User: The target is a bacterial RelE/ParE family toxin from a type II toxin-antitoxin system, and the binder is an antibody Fv, numbered sequentially along each chain.

Target: MYEVIFTRRARKAMSRYPRREYERVLQAIEGLAEDPRPAGARKMRGTGHLEERRIRVGRDYRVIYRIDDEAQDVLILEAGHRQGIY

Starting design: VH: EVQLVESGPALVKPTQTLTLTCSFSGFSVSSGVVYLSWIRQPPGKALEWLALIQLPSSSNYITYSSSLKTRLTISKDTSKSQVVLTMTNMDPVDTATYYCARARKSRLPGTITFDLWGRGTLVTVSS VL: QPVLTQPPSASGTPGQRVTISCSGSSSMIGGSVVSWYQQVPGTAPKLLIYGEDYFRSGVPDRFSGSKSATSASLAISGLQSEDEADYYCAALGSSLGLRFVFGGGTKLTVL

Computed backbone of the complex, before any changes:
Amino acid sequence: MYEVIFTRRARKAMSRYPRREYERVLQAIEGLAEDPRPAGARKMRGTGHLEERRIRVGRDYRVIYRIDDEAQDVLILEAGHRQGIY
Amino acid sequence: EVQLVESGPALVKPTQTLTLTCSFSGFSVSSGVVYLSWIRQPPGKALEWLALIQLPSSSNYITYSSSLKTRLTISKDTSKSQVVLTMTNMDPVDTATYYCARARKSRLPGTITFDLWGRGTLVTVSS
Amino acid sequence: QPVLTQPPSASGTPGQRVTISCSGSSSMIGGSVVSWYQQVPGTAPKLLIYGEDYFRSGVPDRFSGSKSATSASLAISGLQSEDEADYYCAALGSSLGLRFVFGGGTKLTVL
Repeated sequence: MYEVIFTRRARKAMSRYPRREYERVLQAIEGLAEDPRPAGARKMRGTGHLEERRIRVGRDYRVIYRIDDEAQDVLILEAGHRQGIY
Repeated sequence: EVQLVESGPALVKPTQTLTLTCSFSGFSVSSGVVYLSWIRQPPGKALEWLALIQLPSSSNYITYSSSLKTRLTISKDTSKSQVVLTMTNMDPVDTATYYCARARKSRLPGTITFDLWGRGTLVTVSS
Repeated sequence: QPVLTQPPSASGTPGQRVTISCSGSSSMIGGSVVSWYQQVPGTAPKLLIYGEDYFRSGVPDRFSGSKSATSASLAISGLQSEDEADYYCAALGSSLGLRFVFGGGTKLTVL
């Protein structure tokens, strides 16, 4: 089971979401602890140890994260709204 | 489920040797970034780090508290998923809750943190 | 003997901001990574924050960390009754090997 870690930027961005959307996004992020490569997670970039992926949550939210299989952690780099409204 | 469970005697007499076992489960120990550590806390007092051992069976890395190293030995048996701490010549001042904790190296910012703790086991040293 | 120094106690009322300091040598603080642990009475410590900007899942956004060359700080804004606990900083005692030092701990009381 992977440890989920938030950057200050990602945590701050999520704090601005409406509560319902915050809970949906958080639930999706916590699911990465059990499966860091869920169906629909798009590989963004990275070689070797620095694999970055994106998941979509609903139509409007995206989470960019890094997987470290050796350390068994997932670092949440960005949490954003498609239109930047929040 | 990821777990650490401490076991050992609740009561030890002065001068005896304490033996504590940490049983771990639910995480991989094949990588070089996973360690297990012992940390104690006397009642009402601060945490004190005791020892650390690197978990992969191919690894021999061990560190001890400088002030206690002559009394401490840490060892592992990866086939049993166990780490053992012994502490010789116990004294009433060694009465404490003893914690087993996983130490894990993070790539960013390149440090080791105690990210998983057992519930601890109280050891009382008394005549 | 490497030492991390914390005030033994801190207090605030609900809604206030409280800061807990951790002082040490530049090699332990500015030249290394400080981690913060919360210990609710009767429970084991748990990791909250490391490296100023890295937070474990489930840590409320009112918790934040910062540091300078010889001091690190844990700040709690919007203090709540469940924040009442002991708080410890930790760091490596030297650049020679993995030998850890905990601060003396700070008992936070919510009035």

How does the antibody sit?

Expert: Light CDR-L2 pairs backbone to backbone with the target around strand residue F6, while nearby framework hydrogen-bonds to the target's helical R8 and R11. Heavy CDR-H3 reaches the target's R66, D68 and Q72, and CDR-H1 meets loop residue E70. All structures and effects here are predictions, and none is measured.

User: What happens with heavy V33->A and light F55->Y together?

Expert: Heavy V33 rests against the target's E70, while light F55 pairs with the F6 backbone and lies against R8 and R11. Predicted binding is essentially unchanged, so neither substitution is kept. A33 still reaches E70, and Y55 adds a hydrogen bond to R8, but light D53 loses its packing there. The effects may be small or may cancel.

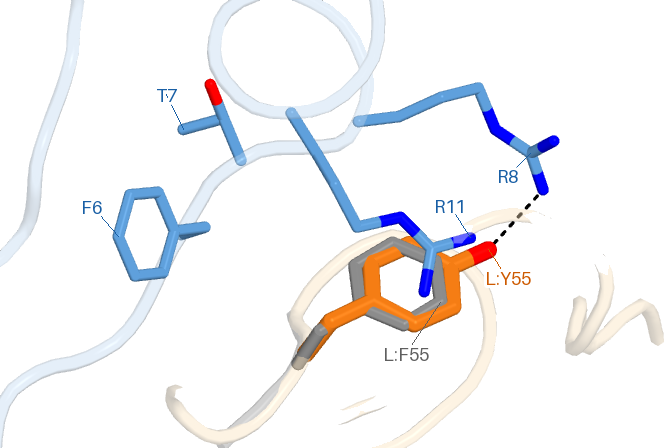
Light F55->Y near the target's F6, R8 and R11, with the old side chain gray, the new one orange and target residues blue. Each close-up shows one of several predicted models, with close polar atoms joined by dashes; only those that persist from model to model count as bonds in the text.

User: And heavy S106->H?

Expert: S106, in CDR-H3, only grazes the target's D73. This design is predicted to bind more tightly and becomes the current lead. The longer histidine hydrogen-bonds to D73, which probably outweighs heavy R104 losing its E3 salt bridge and some contact with A71 and Q72.

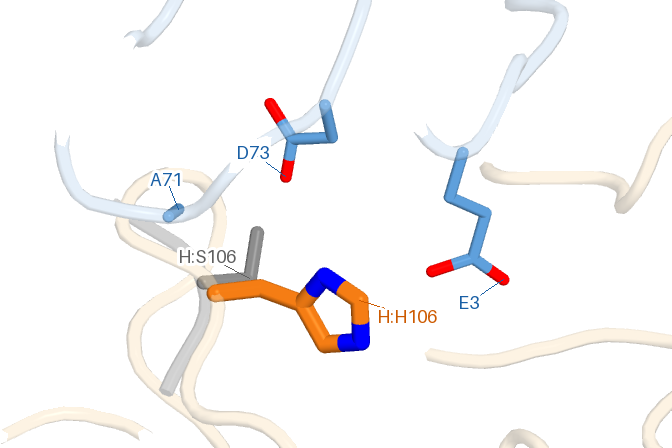
Heavy S106->H with the target's E3, A71 and D73.

User: What does heavy R107->F do?

Expert: In the current lead, R107 forms salt bridges with the target's D68 and E70 and leans on H49 and L50. With phenylalanine, the antibody is predicted to bind more weakly, so arginine stays. The new ring cannot be placed reliably, which leaves the reason uncertain, though a nonpolar group may suit this acidic patch poorly.

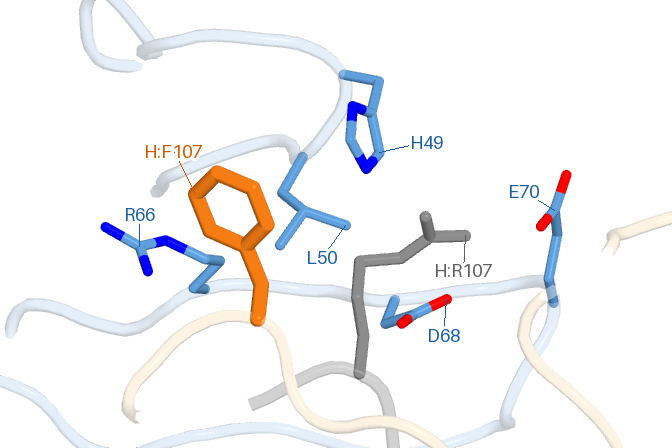
Heavy R107->F among the target's H49, L50, D68 and E70.

User: How about heavy P109->I?

Expert: This CDR-H3 proline makes no consistent contact with the target. The design is predicted to bind much more tightly and takes over as the current lead. I109 settles against the target's I5 and L75, and covering these hydrophobic strand residues is the likely benefit. Removing proline may also let the loop adjust: heavy R104 regains its bond to the A71 backbone, and heavy S31 gains contacts with E70, although R107 leaves L50.

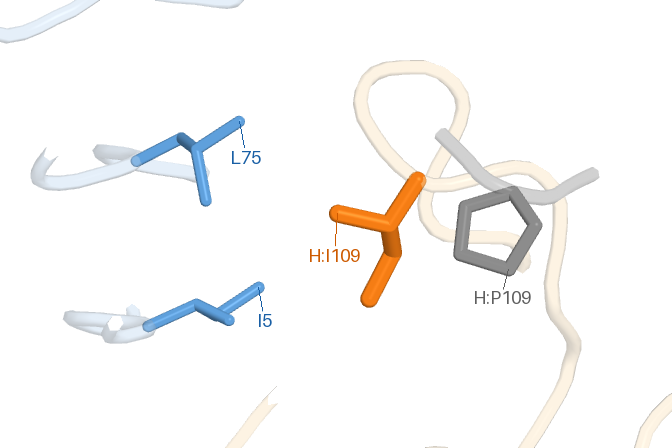
Heavy P109->I beside the target's I5 and L75.

User: What about light S57->A?

Expert: S57, in CDR-L2, pairs with the backbone of the target's V4 and touches V4 and F6. The prediction shows no real difference, and serine stays. Alanine preserves all those contacts, suggesting that the hydroxyl contributes little.

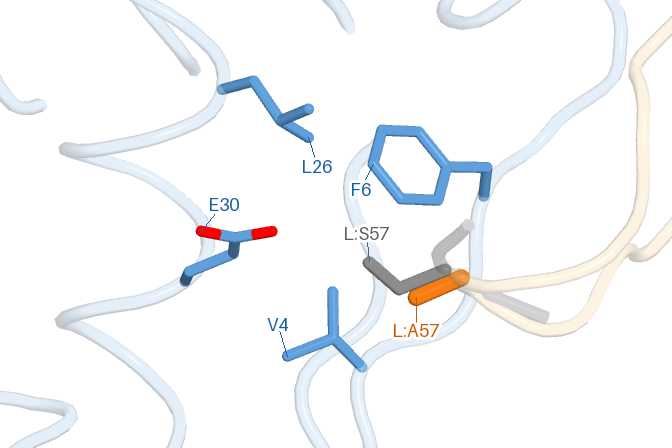
Light S57->A near the target's V4 and F6.

User: And next door, light R56->F?

Expert: R56 forms a salt bridge with the target's E3. The substituted antibody is predicted to bind more weakly than the current lead, which stands. Phenylalanine touches E3 but cannot complement its charge, and light S57 loses its hold on V4. Heavy R104 picks up a salt bridge to E3, apparently without making up for those losses.

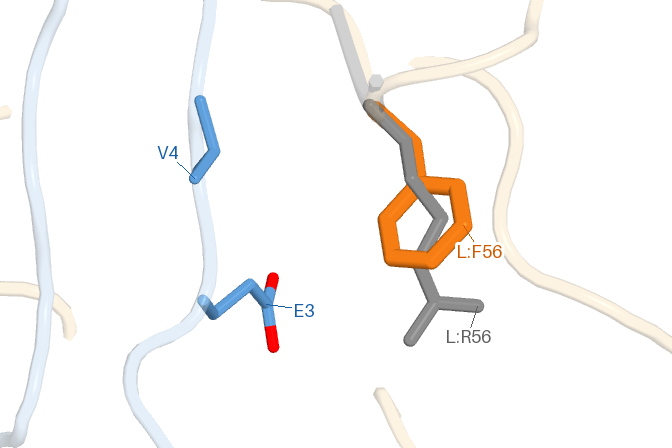
Light R56->F with the target's E3 and V4.

User: How does heavy R107->H fare?

Expert: R107 still makes salt bridges with the target's D68 and E70. Binding is predicted to stay about level, so the current lead is retained. Histidine hardly reaches either acid, which suggests those bridges are dispensable. Given the phenylalanine result, polarity may matter more here than a full charge.

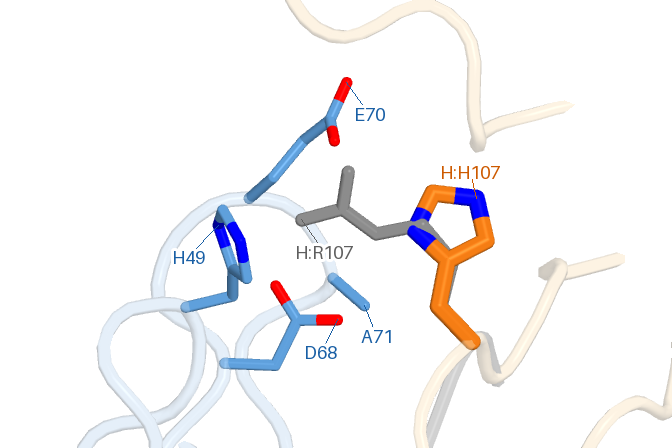
Heavy R107->H near the target's H49, D68 and E70.

User: What if light E52->P is combined with light F55->Y?

Expert: The backbone of E52, in CDR-L2, hydrogen-bonds to the target's R8, and F55 pairs with F6 and lies against R8 and R11. Together, the substitutions give a design predicted to bind more tightly, and both enter the current lead. P52 only brushes R8, while Y55 keeps the phenylalanine's contacts and adds a hydrogen bond to R8. Proline may stiffen the loop and tyrosine may secure the arginine, but neither appears alone, so the credit cannot be divided.

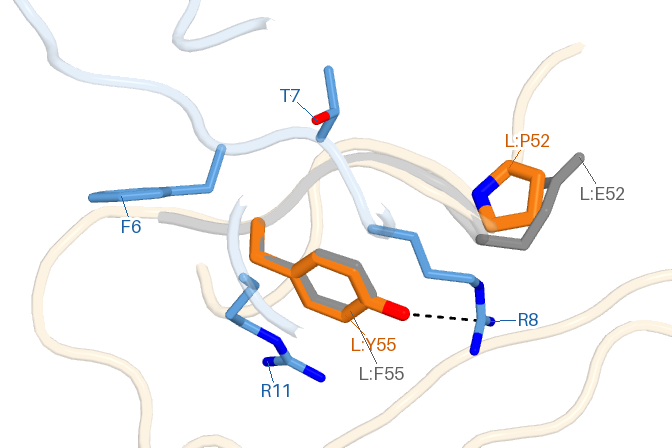
Light E52->P and F55->Y with the target's F6, R8 and R11.

User: What comes of light Y50->N?

Expert: This framework tyrosine hydrogen-bonds to the target's E3 and lies against E3 and I5. The asparagine version is predicted to bind more weakly and is dropped. N50 scarcely reaches either residue, and light S57 loses contact with F6. The shorter side chain probably leaves part of the strand uncovered.

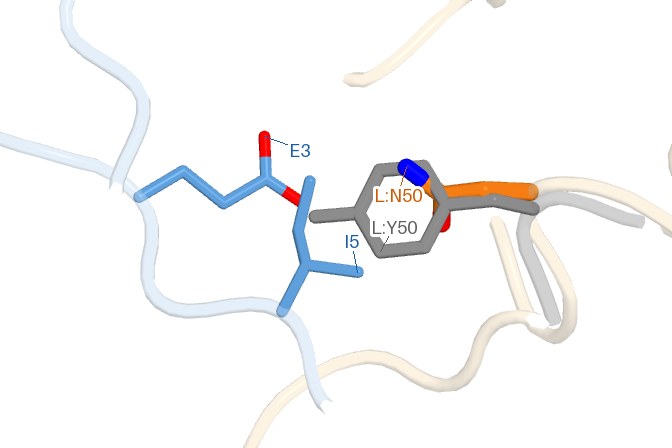
Light Y50->N beside the target's E3 and I5.

User: And light L92->R?

Expert: L92, in CDR-L3, has no stable contact with the target. Predicted binding hardly moves, and leucine stays. Arginine finds no partner either, presumably because the position lies outside the interface.

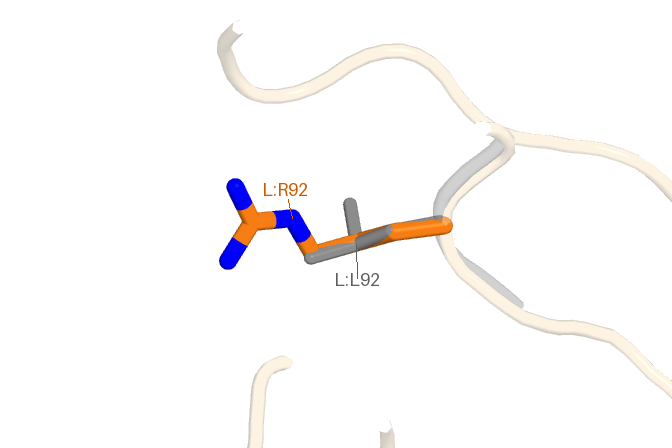
Light L92->R, with no target residue close enough to draw.

User: What about light V33->I along with light L92->R?

Expert: Neither V33, in CDR-L1, nor L92 engages the target. The pair is predicted to bind about as well as the current lead and is not carried forward. Both new side chains remain out of contact, so the extra bulk likely has nothing to act on.

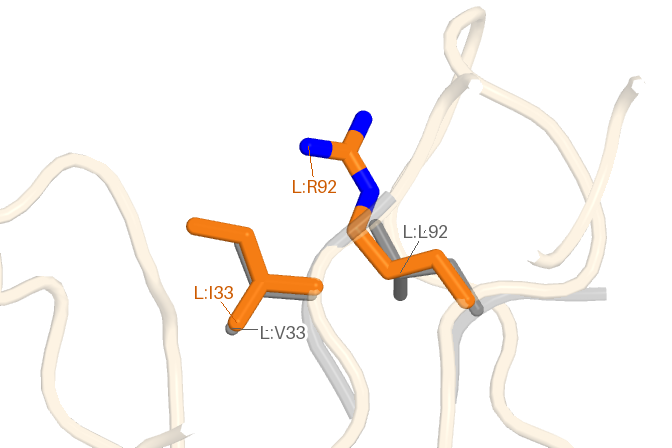
Light V33->I and L92->R, with no target residue near enough to show.

User: How does heavy I112->V compare?

Expert: I112 belongs to CDR-H3 but makes no lasting target contact. The predicted effect is negligible, leaving the current lead in place. Valine also stays clear of the target, so the missing methyl group probably costs little.

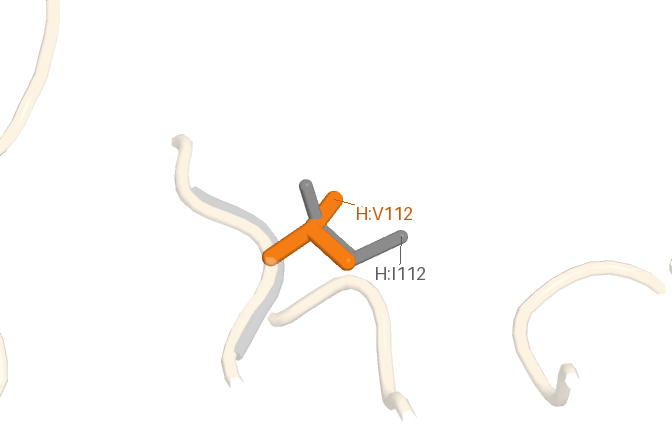
Heavy I112->V, with no target residue within drawing range.

User: What happens with light Y50->D?

Expert: Y50 supplies its hydrogen bond to the target's E3 and its packing against E3 and I5. With aspartate, the design is predicted to bind more weakly, so tyrosine remains. D50 holds no target contact, and light S57 again loses F6. Repulsion from E3 may contribute, but neutral asparagine also fares worse, pointing to the lost ring and reach as the shared cause.

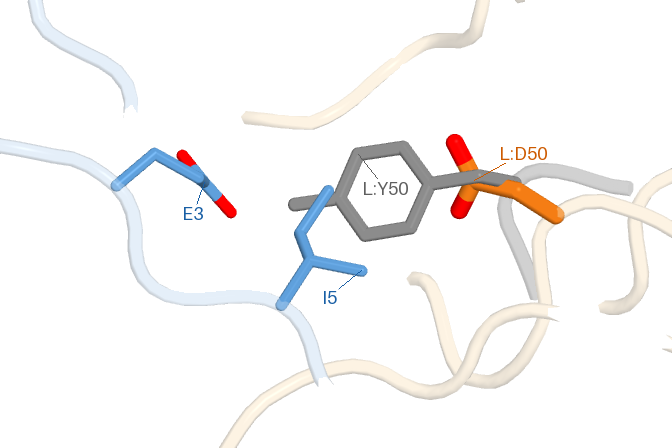
Light Y50->D near the target's E3 and I5.

User: And heavy R104->F?

Expert: In the current lead, this CDR-H3 arginine forms a salt bridge with the target's D73 and hydrogen-bonds to the A71 backbone. The design is predicted to bind more weakly, and the substitution is set aside. F104 merely rests against A71. It can replace neither polar interaction, which likely explains the decline.

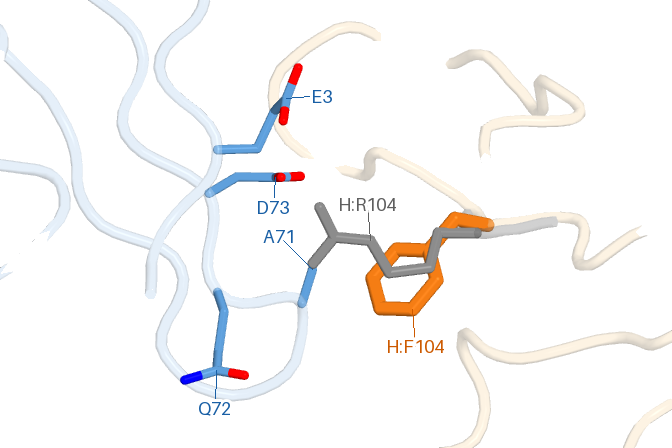
Heavy R104->F with the target's A71, Q72 and D73.

User: What does light Y55->D do?

Expert: Y55 pairs with the target's F6 backbone, hydrogen-bonds to R8 and lies against R8 and R11. Aspartate yields a design predicted to bind more weakly, so Y55 stays. D55 keeps the backbone pairing and forms salt bridges with both arginines. However, packing against R8 disappears, light D53 loses its R8 salt bridge, and light D61 and F63 lose their backbone bonds to R11. An aromatic ring may hold these arginines in place for the neighboring binder residues.

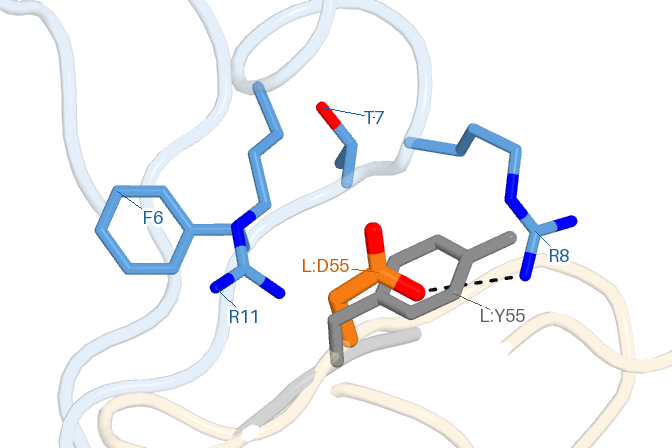
Light Y55->D with the target's F6, R8 and R11.

User: Which design is best overall?

Expert: It carries heavy S106->H and P109->I with light E52->P and F55->Y. It is predicted to bind much more tightly than the starting design, with moderate confidence in the modelled interface.

Final design: VH: EVQLVESGPALVKPTQTLTLTCSFSGFSVSSGVVYLSWIRQPPGKALEWLALIQLPSSSNYITYSSSLKTRLTISKDTSKSQVVLTMTNMDPVDTATYYCARARKHRLIGTITFDLWGRGTLVTVSS VL: QPVLTQPPSASGTPGQRVTISCSGSSSMIGGSVVSWYQQVPGTAPKLLIYGPDYYRSGVPDRFSGSKSATSASLAISGLQSEDEADYYCAALGSSLGLRFVFGGGTKLTVL

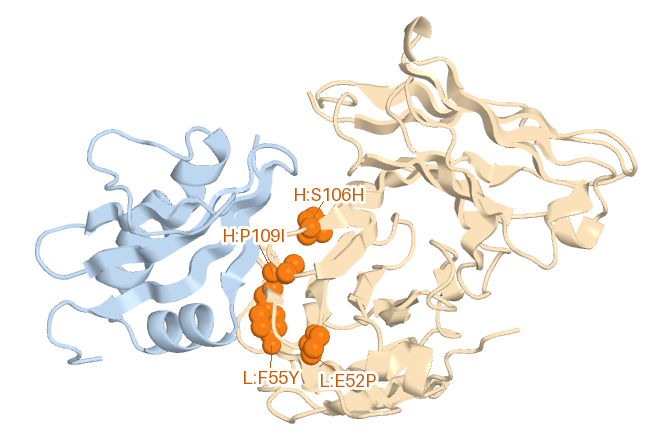
The whole final complex, with the target pale blue, the binder pale orange and side chains that differ from the start as orange spheres.

User: So what does this target want from a binder?

Expert: The predictions favor covering the target's I5 and L75 with a hydrophobic side chain such as heavy I109, the largest single gain. They also favor polar partners for its acids: heavy H106 and R104 at D73, and light R56 and Y50 at E3. Heavy 107, near D68 and E70, accepts arginine or histidine.

Along the target's V4 and F6, the favored design keeps CDR-L2 backbone pairing, with serine or alanine tolerated at light 57. Against R8 and R11, the predictions favor an aromatic residue at light 55, with tyrosine and light P52 supported as a pair.

They disfavor phenylalanine in place of heavy R104, heavy R107 or light R56, short polar residues at light 50, and aspartate at light 55 despite its salt bridges. The substitutions at light 33, light 92 and heavy 112, which lack steady target contact, offer no predicted gain.